The surface that this binder covers on protein-L-isoaspartate O-methyltransferase from Bradyrhizobium consists of a helix near the N-terminus and a neighbouring stretch of loops with a short helical segment. Exposed nonpolar side chains lie there among glutamines and charged residues. The binder is a 64-residue minibinder with three helices.

Target sequence: MNIREVRQLYARQILAMVGADRDKKLEKAFSAVPREHFLVGRRWHAVTPWAPHLRLPTNDPTLLYQDVVISLDPKRGVNNGSPSLHAWLMHRVGPLPGATVVHVGAGTGYFSAILAELVGKKGRVLAIEYDKSLAKFARENLRLWGNVEVLNADGKNCALPLADLIYVNFAVSRPAVTWIENLKDGGRLLFPLGTPEAEARFVGRHAMHAVALLVRRRRKEFAAEALREVSFVFAEGSDAAVGASEERRLRKALASKGWQNVSTLYWKQRAKGRCWYAAKDWALGVKS

Starting binder: MKSFKELADEIVELFKKYGLDFLADVFAESIEYMIKKKIDFSNKEKFAEAKLEFVKLYIKKIKK

This is the structural model for those sequences.
Amino acid sequence: MNIREVRQLYARQILAMVGADRDKKLEKAFSAVPREHFLVGRRWHAVTPWAPHLRLPTNDPTLLYQDVVISLDPKRGVNNGSPSLHAWLMHRVGPLPGATVVHVGAGTGYFSAILAELVGKKGRVLAIEYDKSLAKFARENLRLWGNVEVLNADGKNCALPLADLIYVNFAVSRPAVTWIENLKDGGRLLFPLGTPEAEARFVGRHAMHAVALLVRRRRKEFAAEALREVSFVFAEGSDAAVGASEERRLRKALASKGWQNVSTLYWKQRAKGRCWYAAKDWALGVKS
Amino acid sequence: MKSFKELADEIVELFKKYGLDFLADVFAESIEYMIKKKIDFSNKEKFAEAKLEFVKLYIKKIKK
């Protein structure tokens, strides 16, 4: 009983922080999902701007109901990400009742459960996690959500259902073909576009200055919007990166901050105007 | 003594007013503050009181 009130405060606080306090469905979703059930063990660390990260007391989950990144095991580099960032992104992608959602990079399944609450029992979530042990853990954690299926796969290279939303929780240097081509008409793709770099605070490669892109399909065309700068783990596998020359071009484009003007994704077609970034077979165009 | 609901409502109103002015490291500082003050986290009123107190101190700090 008492932890539910703490969780309700957390949901209200998170939404107030991001200007989404009127989004009652999202508030209810954050209130409904017990964060502690999605964390490995009970030796949790709050990720901090200083080192060492702050070790949490393990006898009460109350401190988990803060807007913090939780490091599940520093040696493994596994994190449960920022609640306010996810709330902001989920609010921006719009309402999801009855939707088919693909969650790529599901981790422990915490945000998959929140998406499952948002789509309701008439919707569904396919949660995809690359790491076998995390996928097994997510499957166990998500057993109580009958509208969630967990797949241990490379979410950049697996078959997907046609989706209303593809929600990607790792950075890539190009959008995956399967994400773009499995959007329903009117479907939305959210993914971080970035370049990989080593970061001393984290195990593995990260994109510390990625841009969260929202892509909307209309027939064979795609609108795009650059939402904000974000930090995400960079995707596993060599196919998530690009060659050194293209990586330098993308890194330069990200640093220029002209990404705020992105309005169009040209996908396997010639760009029809000025671009913030252009690759061989895709480009991000701007509005003048 | 304020109830948990009253404390929660006050906390939420401060976040509405200041929005994204709270940077990510504020909550790491909040947790550190609560640990140093030896707050009984099983007592939700004490947790909410400590959170509200910290938020008010932080607001004073950033208003300079």
């Amino acid at each position: 009983m008492n932890i539910r009130e703490v969780r309700q405060l957390y949901a209200r606080q998170i939404l107030a922080m991001v200007g989404a306090d009127r989004d009652k469905k999202l508030e209810k979703a954050f209130s409904a999902v017990p964060r502690e059930h999605f964390l490995v063990g009970r030796r949790w660390h709050a990720v901090t701007p200083w080192a060492p990260h702050l070790r949490l007391p393990t006898n009460d989950p109350t401190l988990l109901y803060q807007d913090v990144v939780i490091s599940l095991d520093p040696k493994r580099g596994v994190n449960n990400g920022s609640p306010s960032l996810h709330a902001w992104l989920m609010h921006r992608v719009g309402p999801l009742p009855g939707a088919t959602v693909v969650h790529v990079g599901a981790g422990t399944g915490y945000f998959s459960a929140i998406l499952a609450e948002l789509v309701g029992k008439k919707g569904r979530v396919l949660a995809i996690e690359y790491d076998k042990s995390l996928a097994k853990f997510a499957r166990e954690n998500l057993r109580l959500w009958g509208n969630v299926e967990v797949l241990n796969a490379d979410g950049k290279n697996c078959a997907l259902p046609l989706a209303d939303l593809i929600y990607v929780n790792f950075a890539v240097s190009r959008p995956a073909v399967t994400w773009i081509e499995n959007l329903k008409d009117g479907g939305r793709l959210l993914f971080p576009l970035g370049t990989p770099e080593a970061e001393a605070r984290f195990v593995g490669r990260h994109a510390m200055h990625a841009v969260a892109l929202l892509v909307r399909r209309r027939r064979k065309e795609f609108a795009a919007e650059a939402l904000r700068e974000v930090s995400f783990v960079f995707a596993e596998g060599s196919d998530a990166a690009v060659g050194a020359s293209e990586e330098r071009r993308l890194r330069k484009a990200l640093a220029s901050k002209g990404w705020q003007n992105v309005s169009t994704l040209y996908w396997k077609q010639r760009a029809k105007g000025r671009c913030w970034y252009a690759a061989k077979d895709w480009a991000l165009g701007v509005k003048s | 003594m304020k109830s948990f609901k009253e404390l929660a409502d006050e906390i939420v109103e401060l976040f509405k007013k200041y929005g994204l002015d709270f940077l990510a490291d504020v909550f790491a500082e909040s947790i550190e503050y609560m640990i140093k003050k030896k707050i009984d986290f099983s007592n939700k009123e004490k947790f909410a009181e400590a959170k509200l107190e910290f938020v008010k101190l932080y607001i004073k700090k950033i208003k300079k």

All structures and outcomes described here are computational predictions, not laboratory measurements. Each step makes one or more swaps in the current lead, the best binder so far, and is compared with it.

The first step, I11F+E29T+I35V+F41H, is predicted to weaken binding greatly. In the starting binder, I11 rests on the target's L9, E29 on its W50, and I35 on its L54 and P57. The loop residue F41 lies against target L63 and makes a backbone hydrogen bond to T62. The variant has no reliable modelled placement, so the loss cannot be traced to any one swap.

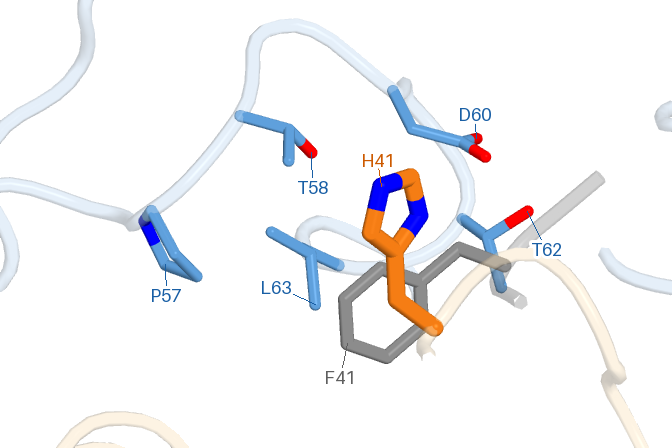
F41H beside target P57, T58, D60, T62 and L63, with the old side chain in gray, the new one in orange and target residues in blue. Throughout, dashed lines are the polar contacts of just the one model drawn; a bond that most other predictions lack is treated as absent in the text.

With S42Y, predicted binding is sharply reduced. The binder's loop serine only grazes target D60, whereas the tyrosine lies against it. Binder D25 also gains contact with target W50, but binder I31 leaves target L63. Trading a nonpolar contact for a ring beside a carboxylate may be a poor exchange.

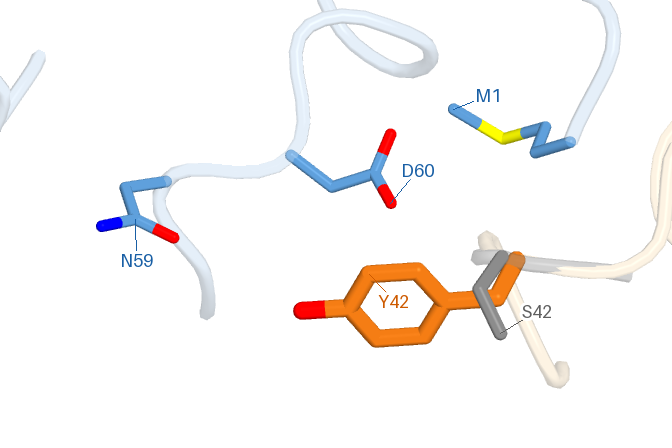
S42Y near target M1, N59 and D60.

F27N, in the binder's second helix, is predicted to strengthen binding. The phenylalanine lies against target M17 and D67. Asparagine keeps the D67 contact, gives up M17 and forms a hydrogen bond to target Q13, while binder E32 gains contact with target L54. An amide plausibly suits these polar neighbours better than a plain hydrocarbon ring does. This variant becomes the current lead.

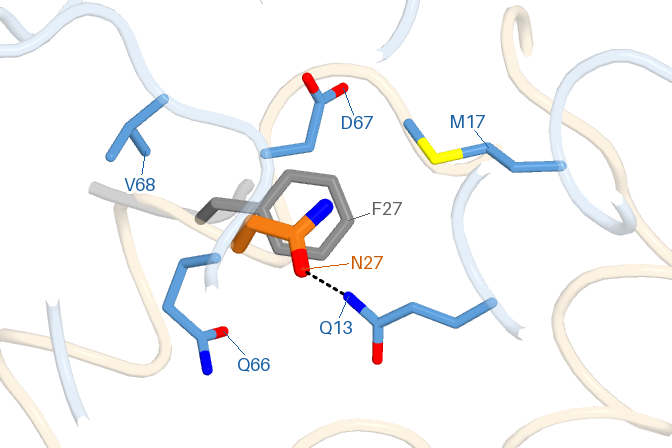
F27N among target Q13, M17, Q66, D67 and V68.

F47W, in the third helix, is predicted to be very damaging. The phenylalanine sits on target T62, but the larger tryptophan settles against L63 and Q66. Binder N27 gains a hydrogen bond to the backbone of target D67. However, binder I11 loses target L9, and binder L20 loses both its packing and its backbone hydrogen bond with target M17. In this setting, the extra bulk seems to ease the binder away from the target's N-terminal helix.

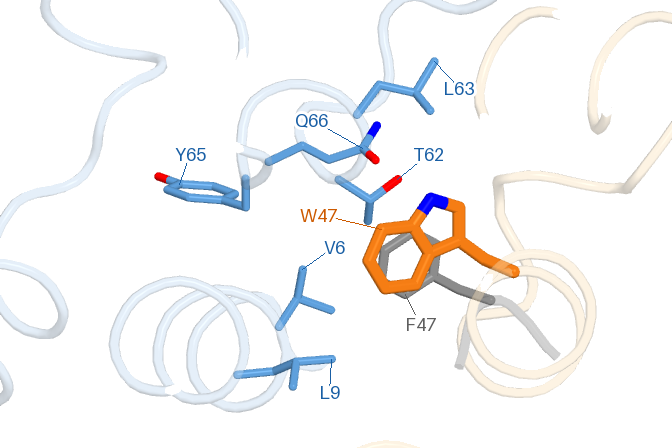
F47W with target V6, L9, T62, L63 and Q66.

For N27Y+I31V+E32D+I35E, predicted binding is greatly reduced. All these swaps lie in the second helix. In the current lead, N27 bonds to target Q13, I31 nestles among target L54, L56, L63, Q66 and V68, and E32 bonds to target W50. Binder I35 is at the fringe. Shortening residues 31 and 32 could loosen this face, but the model finds no convincing complex in which to check that idea.

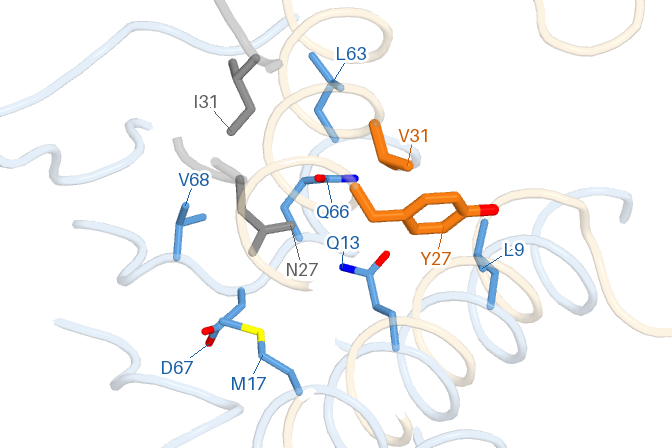
N27Y and I31V laid onto the earlier design's pose, with target Q13, M17, L63, Q66, D67 and V68.

The combination L23G+N27Y+F47W+K51Y is predicted to be advantageous. Binder Y27 gives up the asparagine's bond to target Q13 and reaches in among A46, L54, L56, Q66 and V68, hydrogen bonding to the backbone of L63. Binder W47 now covers target V6 and L9 as well as T62. Binder Y51 keeps the lysine's hydrogen bonds to target Q13 and Q66 and also lays its ring against both. Position 23, which only brushed target M17, has no lasting contact as glycine.

The gain comes even though binder L20 loses its hold on target M17 and binder D21 approaches the like-charged target D67. N27Y and F47W each appeared in an earlier setback, so their value seems to depend on the surrounding residues, and no single swap can take the credit. All four are carried forward in the current lead.

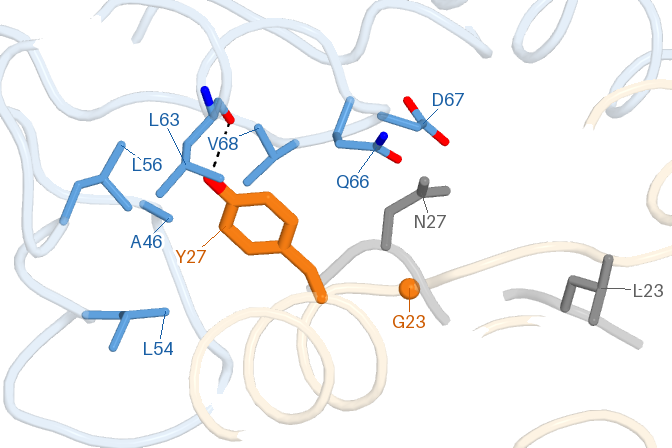
N27Y and L23G, shown with target A46, L54, L56, L63, Q66 and V68.

F15E is predicted to weaken binding severely. In the binder's first helix, F15 covers target Q13 and M17. Glutamate stays against Q13 and adds a hydrogen bond to it, but no longer touches M17. Packing also loosens between binder K16 and target D21, and between binder Y51 and target Q13. The new bond probably cannot repay the cost of replacing a nonpolar cover with a charge that prefers water.

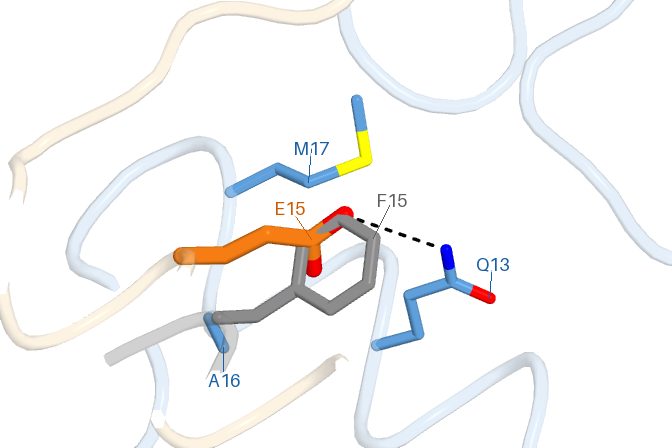
F15E next to target Q13, A16 and M17.

Predicted binding is much reduced by V12Y. The binder's valine fits against target R12, whereas the tyrosine finds no stable partner and the binder shifts. Packing is lost between binder K16, A24 and D25 and target D21, T48 and W50, respectively. A likely reading is that this part of the first helix has too little room for a large ring.

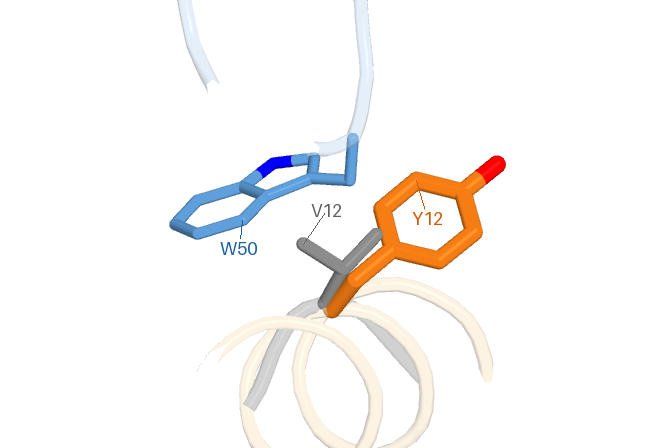
V12Y and target W50, with the old binder laid onto the new pose.

D9E+L20I+A24F+I31S is predicted to be highly damaging. In the current lead, binder D9 forms a salt bridge with target R12, L20 skims target M17, A24 sits on target T48, and I31 touches target P57 and L63. Crowding at position 24 or loss of nonpolar surface at 31 could be responsible, but without a trustworthy placement the cause remains open.

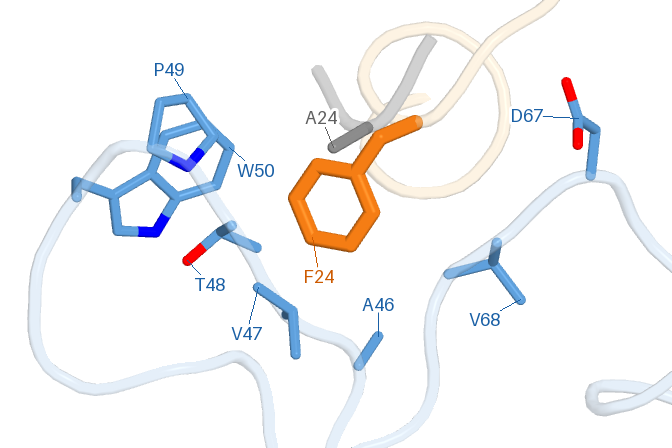
A24F laid onto the earlier design's pose, near target A46, T48, P49, W50 and D67.

F4G+D9N+L20R+A28F leaves predicted binding essentially unchanged. Glycine gives up binder F4's packing on target E5, V6 and L9, and asparagine turns the salt bridge with target R12 into a hydrogen bond. Binder R20, like the leucine, stays peripheral. Meanwhile, binder F28 extends the alanine's contact with target W50 to A46, T48 and L54. Binder K44 gains a salt bridge with target D60 as binder K16 loses its own with target D21. Gains and losses may roughly cancel, and the swaps are not kept.

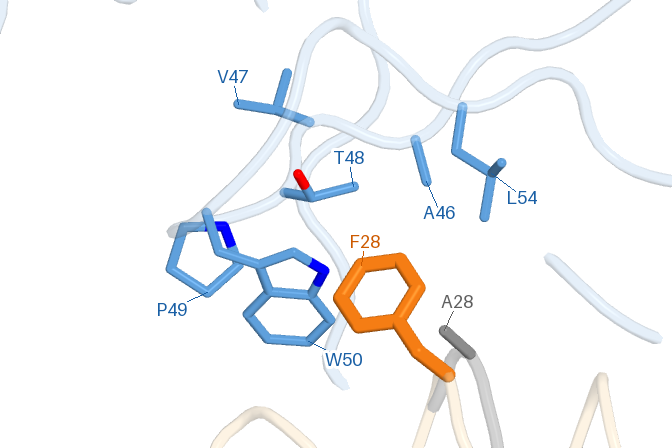
A28F beside target A46, T48, W50 and L54.

F4I alone is predicted to weaken binding greatly. Isoleucine maintains none of the ring's contacts with target E5, V6 and L9. The binder moves, its K44 loses a salt bridge to target E5, and its D25 leaves target W50. The ring probably helps seat this end of the first helix. Since glycine was tolerated here in the previous combination, other changes may be able to compensate for its absence.

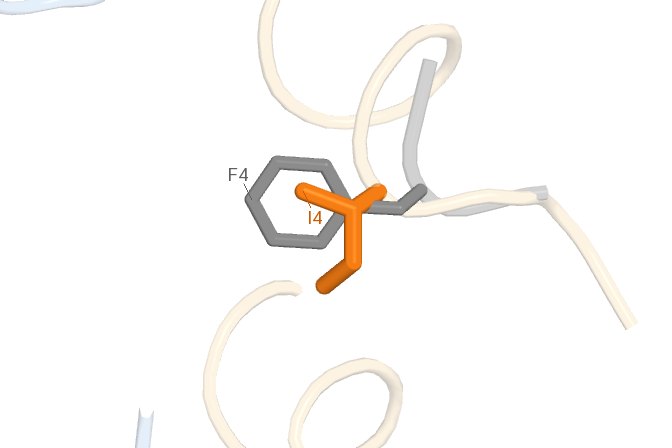
F4I with the old binder laid onto the new pose, and no target residue near enough to be drawn.

With F41Q, predicted binding is steeply reduced. The binder's phenylalanine spreads across target P57, T58, D60 and L63, and its backbone bonds to T62. Glutamine keeps only the D60 contact, and binder I31 also loses target L63. The ring appears to hold the loop in place: a side-chain swap can remove even a backbone hydrogen bond.

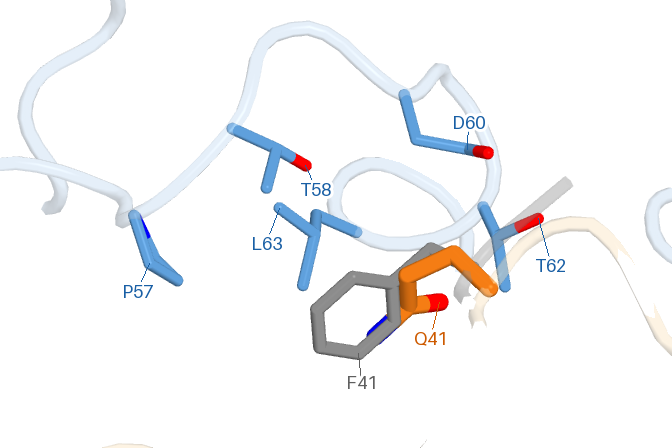
F41Q among target P57, T58, D60, T62 and L63.

V12W is predicted to be very damaging. The binder adopts a different placement, in which the tryptophan meets target W50, A51 and P52, far from the valine's partner R12. These contacts belong to another arrangement and do not add to the existing interface. As with tyrosine, the inference is that a bulky residue does not fit at binder position 12.

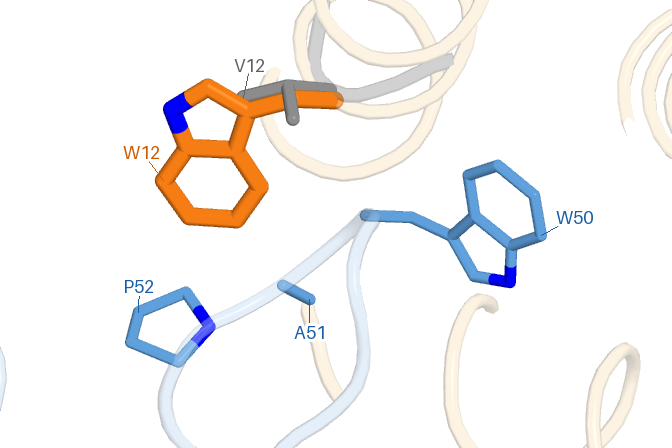
V12W with target W50, A51 and P52, the old binder laid onto the new pose.

F4L+K16Y+F41R+W47L is predicted to weaken binding drastically. It replaces the rings that cover target V6, L9, P57 and L63, along with the lysine that pairs with target D21. No dependable complex emerges. The result agrees with the single swaps at binder positions 4 and 41, although it cannot separate their effects from the others.

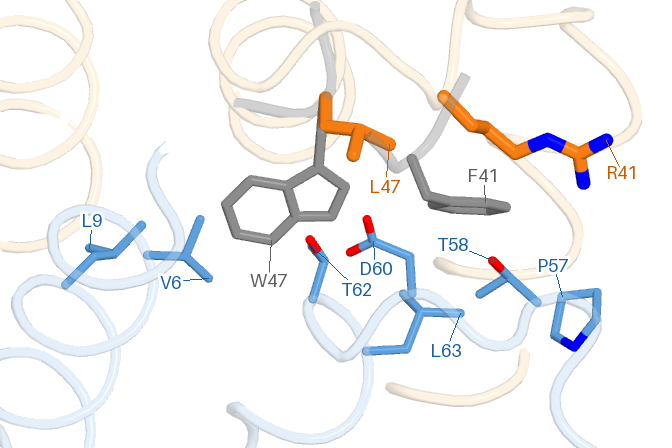
F41R and W47L laid onto the earlier design's pose, with target V6, L9, P57, D60, T62 and L63.

Y27K greatly reduces predicted binding. Lysine forms a salt bridge with target D67 but abandons the tyrosine's pocket among A46, L54, L56, Q66 and V68, along with its bond to the L63 backbone. Binder S30 gains a hydrogen bond to target Q66 while binder Y51 loses one, and binder A24 and I31 lose packing. An exposed charge pair is probably worth less than a well-enclosed ring. This single swap supports a real role for Y27 in the current lead.

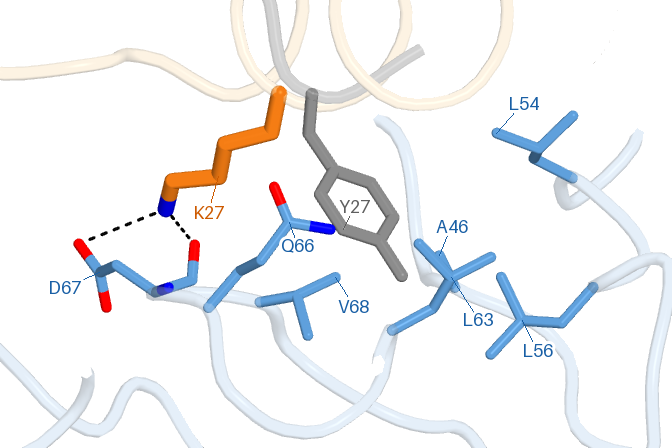
Y27K with target A46, L54, L56, L63, Q66, D67 and V68.

A8S+Y27F+W47F+I62K is predicted to weaken binding. Lacking the hydroxyl, binder F27 cannot bond to the target's L63 backbone, and it lies against M17, Q66 and D67, much as at the start. Binder F47 retains target T62 but loses V6 and L9. Binder S8 makes only glancing contact with target L9, where alanine fitted closely, and binder position 62 stays clear of the target. The hydroxyl may steer the ring into its pocket, though the accompanying swaps prevent a firm assignment.

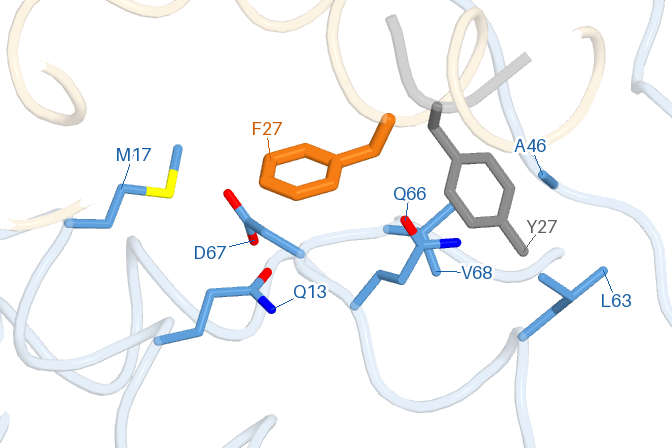
Y27F near target Q13, M17, L63, Q66, D67 and V68.

The best design overall is the one from the sixth step, which differs from the start by L23G+F27Y+F47W+K51Y. Its predicted binding is greatly improved over the starting binder's, and its interface is modelled with confidence.

Final binder: MKSFKELADEIVELFKKYGLDFGADVYAESIEYMIKKKIDFSNKEKWAEAYLEFVKLYIKKIKK

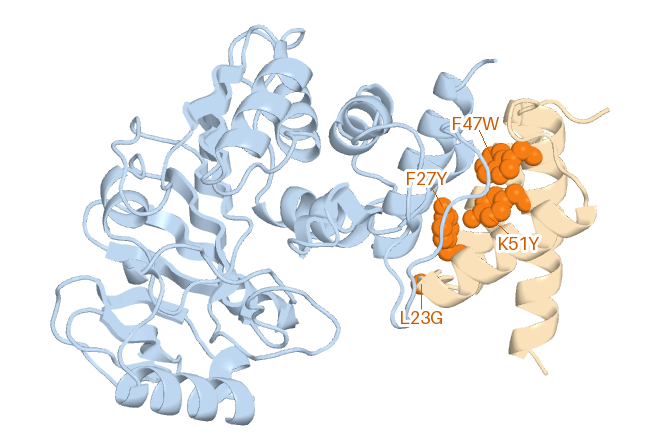
The whole final complex, with the target in pale blue, the binder in pale orange and side chains that differ from the start as orange spheres.

On this target, the predictions favor well-fitted aromatic rings, some carrying a hydrogen-bonding group. Binder position 27 does best with tyrosine reaching toward target L54, L56, V68 and the L63 backbone, in the company of W47 over target V6 and L9 and Y51 against target Q13 and Q66. Phenylalanine is favored at binder position 15 over target M17, at 41 over target P57 and L63, and at 4 over target E5, V6 and L9. Binder position 12 suits a compact residue such as valine against target R12. Binder I31 adds nonpolar contact, while the salt bridges made by binder D9, K16 and K44 are not tested in isolation.

The predictions argue against large rings at binder position 12, tyrosine at 42, and tryptophan at 47 without its accompanying swaps. They also disfavor giving up the ring packing at positions 15, 27 or 41 of the final binder for a charged or polar side chain, even when it offers a new hydrogen bond or salt bridge.